User: The target is an SHSP domain-containing protein from Pseudomonadota: MPSRDLERWMWAEACSMLDQAERLQRQFFDPPGRRGAARAWQPPVDIYATGNELVIMAALPGVTAERLEVGIDGAMLVIAGERRLPDALRGHQVQRLEIPRGRFERRLRLPPGVYQIDRLELNHGCLVLVLHRAPSLTGE

The starting nanobody, numbered sequentially along its chain: QLQLVESGGGLVQAGGSMRLSCAASGTDNFRSMGWHRQAPGKQRELVAKILLGFPVYDDSVKGRFTISRDNTKNTVYLQMNSLKVEDTAVYYCAAWESRNFLKTYWGQGTQVTVSS

In silico complex, binder last:
Amino acid sequence: MPSRDLERWMWAEACSMLDQAERLQRQFFDPPGRRGAARAWQPPVDIYATGNELVIMAALPGVTAERLEVGIDGAMLVIAGERRLPDALRGHQVQRLEIPRGRFERRLRLPPGVYQIDRLELNHGCLVLVLHRAPSLTGE
Amino acid sequence: QLQLVESGGGLVQAGGSMRLSCAASGTDNFRSMGWHRQAPGKQRELVAKILLGFPVYDDSVKGRFTISRDNTKNTVYLQMNSLKVEDTAVYYCAAWESRNFLKTYWGQGTQVTVSS
């Protein structure tokens, strides 16, 4: 039987994804941030769940391990880093730039629990994380 | 004051092996630790790092270098096998703290020289 905490978390995440779609729309029409603080774009994320397993896939095209950090702070998974324009393309004319560049940060609230990380991969322009949720230490 | 202390560098012949270690001092727990290197006239570049306990390697060192971490001692190791002259560089320990993912802390560096 799936946990009701996991179901509530999935609904909250779906609502967050709708908010992200609205924010991405504003990115297209708003200039870059002021006061020297660059806006951090949020990588799009897919989340799949089965039993106590979570698979998280973040779209990070062209991001290398050098410029990627991933961590868990309490119940928060943080994906952060910097996406740079390829140096090999500096002499090319830009015709279209739609993939966000510069600093990125995505914070994802995990369902309550203790997590073990089974897999972390950078494949096909995506970060893939596989997490397993251990039973709650508080006796749930 | 946070410090990263490297050890283990030196001179080695091509085909040889060497092990580097880096200990973090202070009270902070680092989310990730790793190694970068800077060859003469080159930019500092990633060699290997551990993300959430998983090693990630630059393609030039895959299969020859192994990174490992002892979380109880806040120490990271780089085992370098089948060394090539191209591996000659200053090797820097790097760490990222738990609350500032884009702030990198660097060690002083240790010279690794691979002679033919």

Advisor: All structures and changes in binding here come from computation, not measurement.

User: What happens in round 1, with K49S, F54K and F101S?

Advisor: Together they are predicted to impair binding. In the starting CDR2, K49 hydrogen-bonds to the backbone of target A65 and L68 and forms a salt bridge with E69, while binder F54 covers the target's I117–L120 strand. F101 in CDR3 rests on target G71, V78 and A80. The variant has no reliable pose, and no single mutation can be blamed. The start remains the current lead.

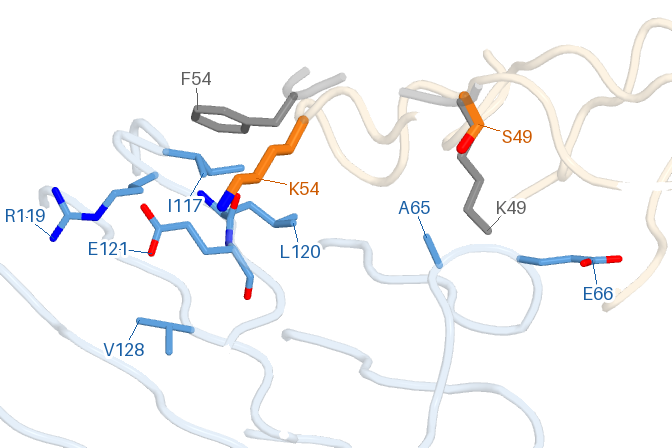
F54K and K49S overlaid on the earlier pose near target A65, E66, I117 and L120, with old side chains gray, new ones orange and target residues blue. Dashes in these pictures mark polar contacts in a single prediction; the description keeps to bonds found in a majority of the models.

User: What about N100E, in CDR3?

Advisor: It ranks better and becomes the current lead. N100 has no steady contact, and E100 only grazes target R34. Nearby, binder S98 gains target V78, while binder F101 trades V78 for target A40 and R103. Charge attraction or a resettled loop may explain the gain.

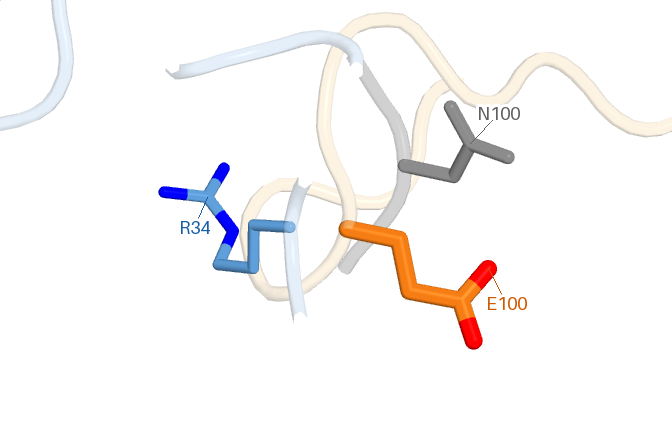
N100E beside target R34.

User: And F101L next door?

Advisor: That is a predicted loss. F101 now lies against target G36, A37, A40, R103 and E105, whereas leucine reaches only V78. Binder R31 and S98 also lose packing. The smaller side chain probably cannot replace the ring's broad surface.

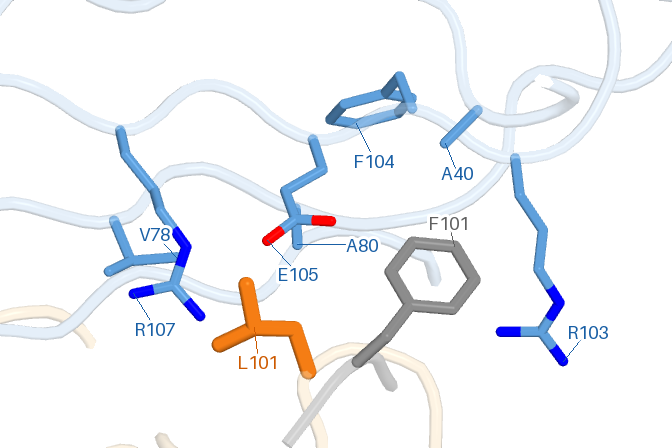
F101L among target A40, V78, R103 and E105.

User: How does S98Y fare?

Advisor: The calculation disfavors it. S98 in CDR3 touches target V78 and hydrogen-bonds through its backbone to R107. Tyrosine instead meets target V70 and G71, bonding to their backbone, while binder R31, W96 and F101 lose some packing. The new bonds apparently do not repay that disruption.

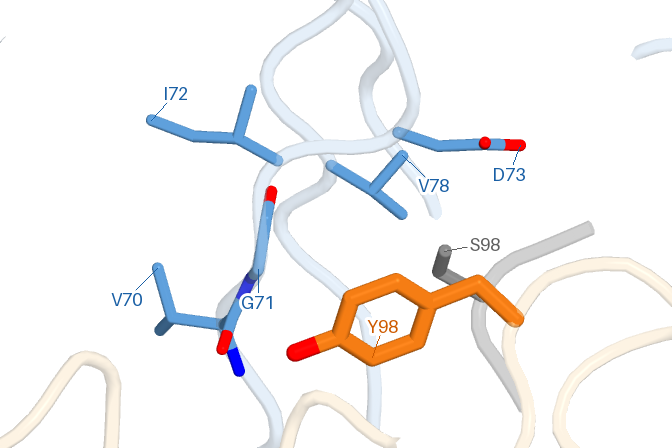
S98Y near target V70, G71 and V78.

User: What do L51G, W96K and R99D do together?

Advisor: They bring a large predicted loss. L51 in CDR2 sits against target L68 and E69. In CDR3, W96 covers target E69–G71 and V78, and binder R99 just brushes target R34. The variant cannot be placed reliably. Stripping away hydrophobic surface is a plausible cause, though the mutations' effects are inseparable.

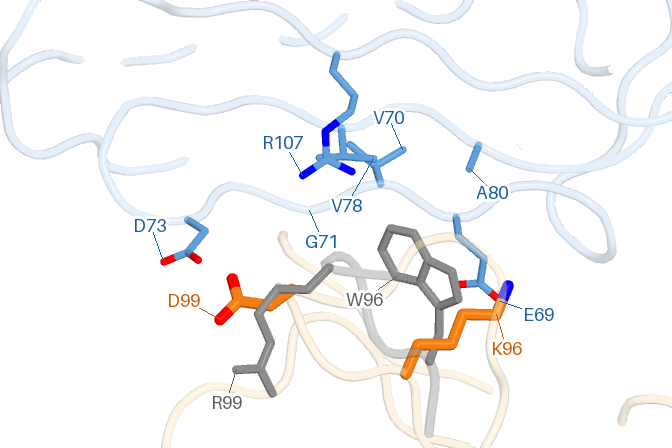
W96K and R99D overlaid on the earlier pose near target E69, V70, G71 and V78.

User: What is the result for K49Y?

Advisor: It ranks far worse. The lysine bonds to the backbone of target A65, E66 and L68 and pairs with E69. Tyrosine yields no dependable pose; a neutral, rigid ring presumably cannot serve several backbone oxygens as an ammonium group can.

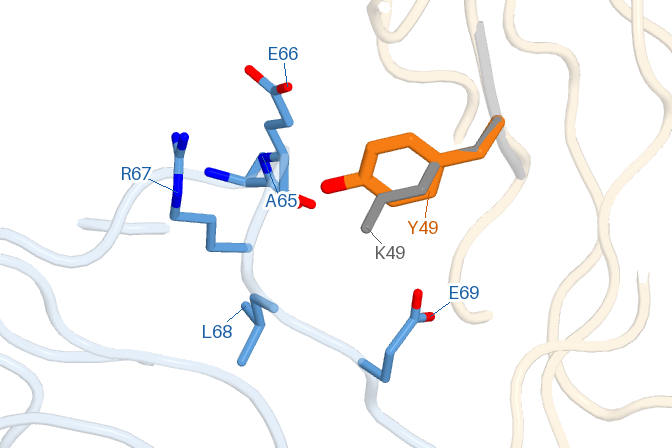
K49Y overlaid on the earlier pose beside target A65–E69.

User: And L51F?

Advisor: This is predicted to impair binding severely. Leucine fits against target L68 and E69, but phenylalanine leaves the pose uncertain. Both are hydrophobic, which suggests that size and shape matter here.

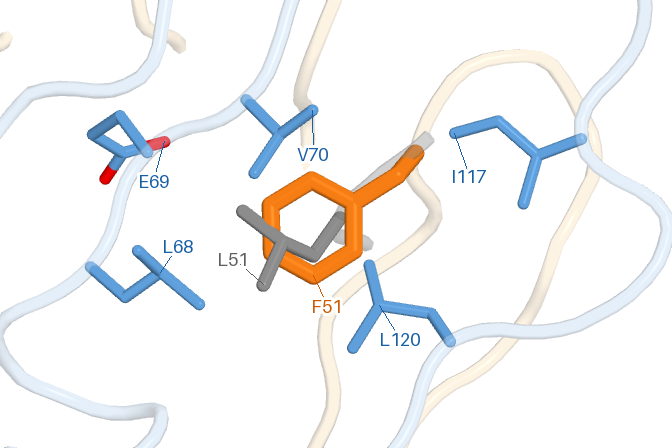
L51F near target L68, E69, V70 and L120.

User: Round 8 combines N29R, L51K and F101G. How does it rank?

Advisor: Far worse, with no trustworthy pose. N29 in CDR1 has no stable contact to lose. However, L51K puts a charge where leucine meets target L68, and F101G deletes a packed ring. Either could contribute.

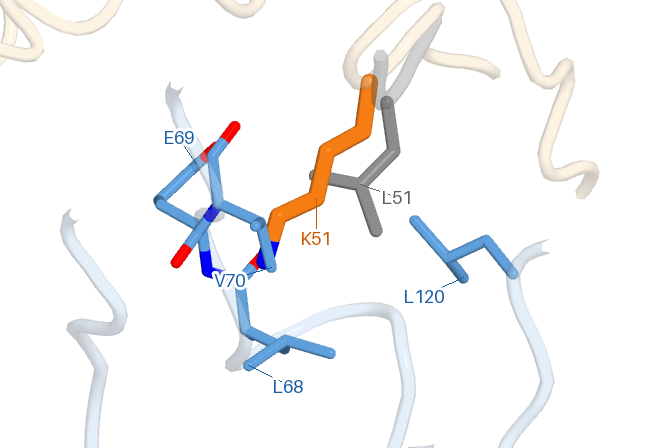
L51K overlaid on the earlier pose near target L68, E69, V70 and L120.

User: What about K49R, S98V and F101E?

Advisor: The set is strongly disfavored by the calculation. Arginine keeps the charge of binder K49 but changes the geometry offered to the target backbone. S98V adds bulk near target V78, and F101E swaps a ring for an acid. Without a credible pose, these remain possible explanations only.

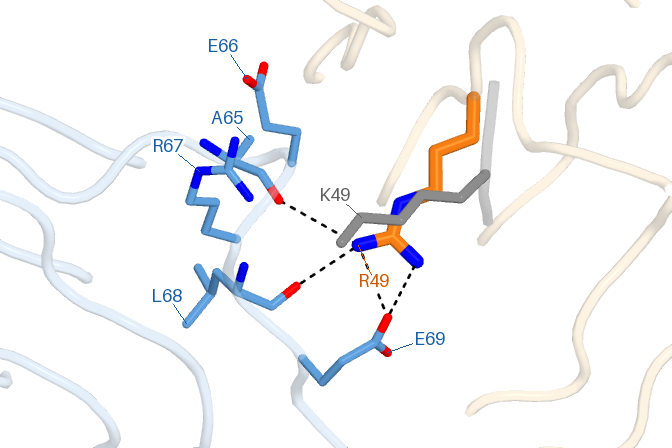
K49R beside target A65–E69.

User: How does L52N, in CDR2, compare?

Advisor: It is predicted to be harmful. Leucine spans target V70, G71, I117 and L120, while asparagine keeps only V70 and I117. The pose shifts: binder F101 gains target E69, G71 and V78, and binder R31 loses contacts with target I72 and D73. A polar amide likely suits this nonpolar patch poorly.

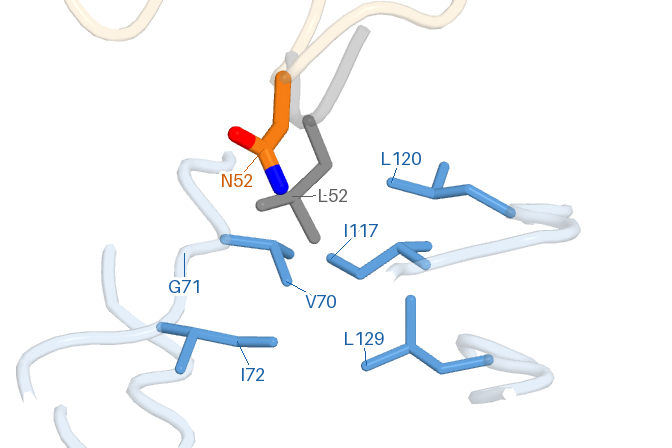
L52N among target V70, G71, I117 and L120.

User: What does F101V do?

Advisor: It produces a large predicted loss. The ring's contacts, including target A40, R103 and E105, give way to an unresolved pose. Valine is smaller than leucine and fares worse, consistent with a need for reach and surface area.

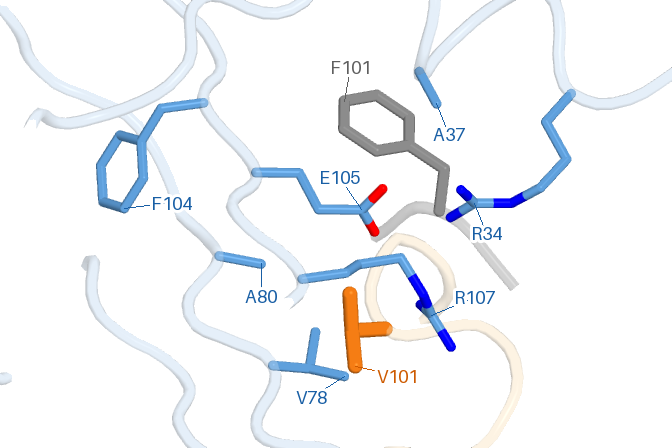
F101V overlaid on the earlier pose near target A37, V78, A80 and E105.

User: And V56F, in CDR2?

Advisor: It is predicted to improve binding, and joins N100E in the current lead. Valine touches only target A65; phenylalanine also reaches L120, and binder L51 picks up target V70. Bridging the target's loop and strand seems to outweigh some packing lost by binder R31 and W96.

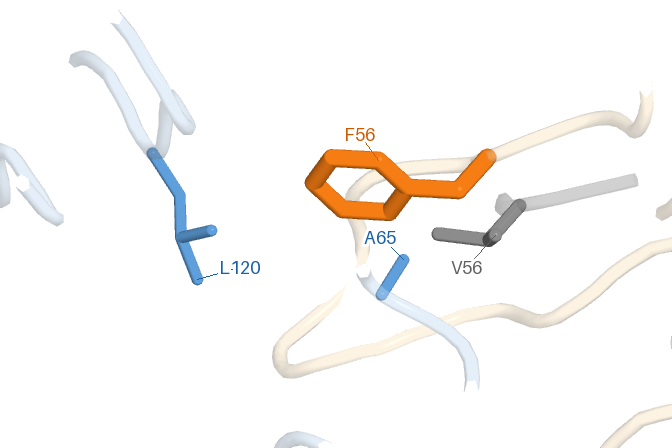
V56F with target A65 and L120.

User: What about nearby F54Y?

Advisor: It ranks worse. Phenylalanine lies along target I117–L120. Tyrosine adds hydrogen bonds to the backbone of target I117, D118 and R119 but stops packing against D118. Those bonds may not offset the cost of removing water from the hydroxyl.

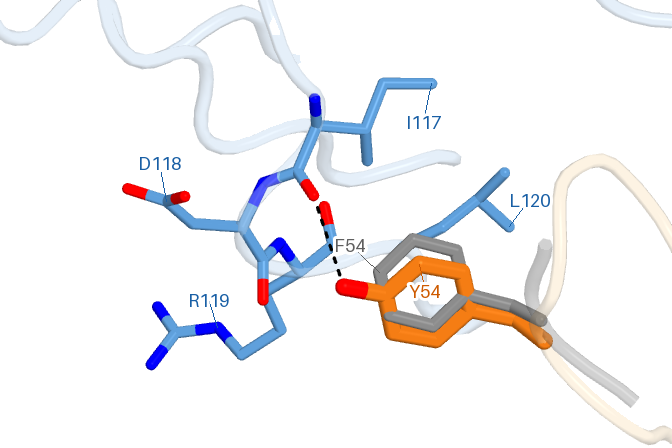
F54Y along target I117–L120.

User: How do L52I, W96H and F101M fare?

Advisor: The combination is a predicted loss. I52 keeps target V70, I117 and L120 but drops G71. H96 retains tryptophan's contact with target E69 and adds a hydrogen bond. F101 only skims target A80 in the current lead, whereas methionine meets E69, V70 and V78. These contacts do not readily explain the result.

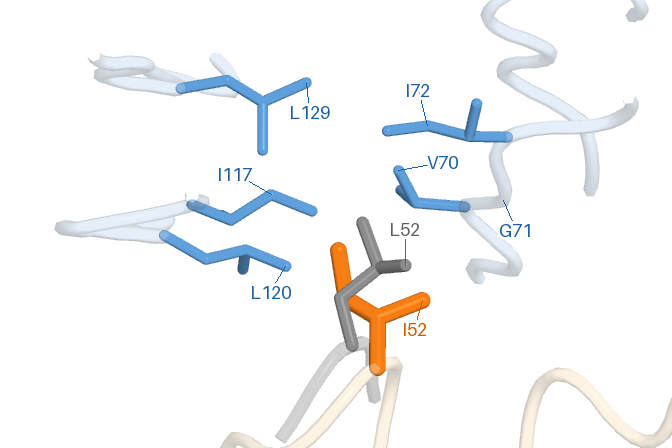
L52I among target V70, G71, I117 and L120.

User: What happens with W96Q, F101W and L102G?

Advisor: They give a large predicted gain, and all enter the current lead. Q96 still touches target E69, and binder W101 spreads across target E69–G71, V78 and A80. L102 hardly reaches the target, but G102 hydrogen-bonds through its backbone to target E69. Binder K49 gains packing on target A65, although target E69 loses its links to binder S32, K49 and L51. Smaller neighbors may let the new tryptophan settle, but no mutation is isolated.

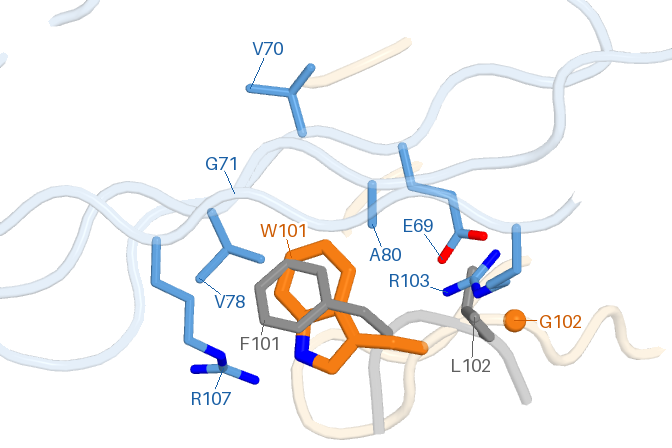
F101W and L102G near target E69, V70, G71, V78 and A80.

User: And K49A?

Advisor: It is predicted to be very harmful, so the current lead stays. Even without its salt bridge, K49 bonds to the backbone of target A65 and L68. Alanine cannot, and gives no reliable pose, suggesting that those bonds matter in their own right.

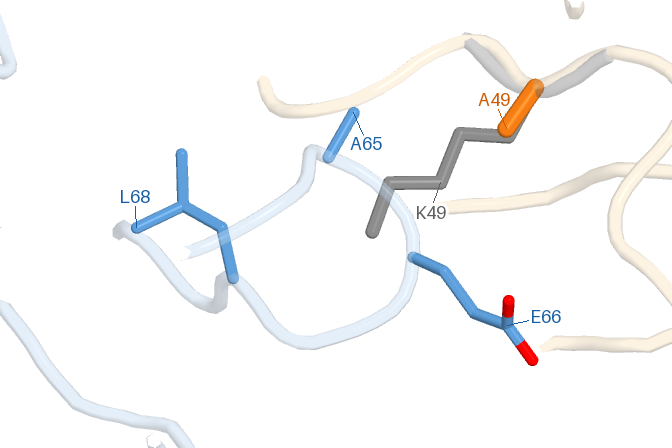
K49A overlaid on the earlier pose near target A65, E66 and L68.

User: Which design ranks best overall?

Advisor: The one carrying V56F, W96Q, N100E, F101W and L102G, which ranks far better than the start and has a confidently modelled interface: QLQLVESGGGLVQAGGSMRLSCAASGTDNFRSMGWHRQAPGKQRELVAKILLGFPFYDDSVKGRFTISRDNTKNTVYLQMNSLKVEDTAVYYCAAQESREWGKTYWGQGTQVTVSS

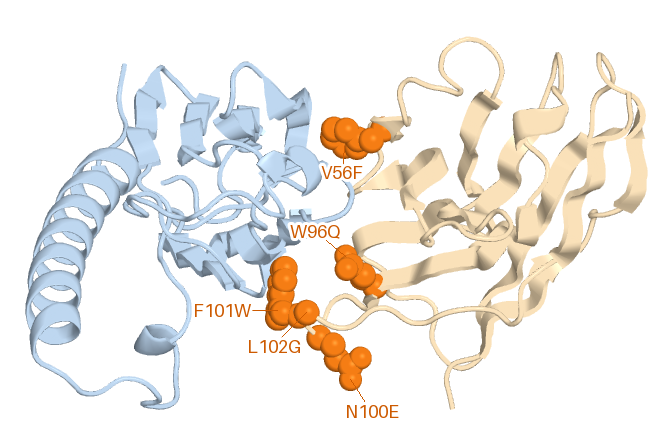
The whole final complex, target pale blue and binder pale orange, with side chains that differ from the start as orange spheres.

User: What does this target want from a binder?

Advisor: The predictions favor hydrophobic cover over the target's L68–G71 and I117–L120 strands, beside a polar anchor. In CDR2, that means K49 bonding to the target backbone, leucines at 51 and 52, and phenylalanines at 54 and 56. In CDR3, they favor a large aromatic at 101, best as tryptophan alongside Q96 and G102, which both meet target E69. Binder E100 is favored despite little direct contact.

They disfavor replacing binder K49, putting a bulky ring at 51 or 98, adding polarity at 52 or 54, and shrinking 101. Extra hydrogen bonds alone do not ensure a predicted gain, particularly when existing packing is lost.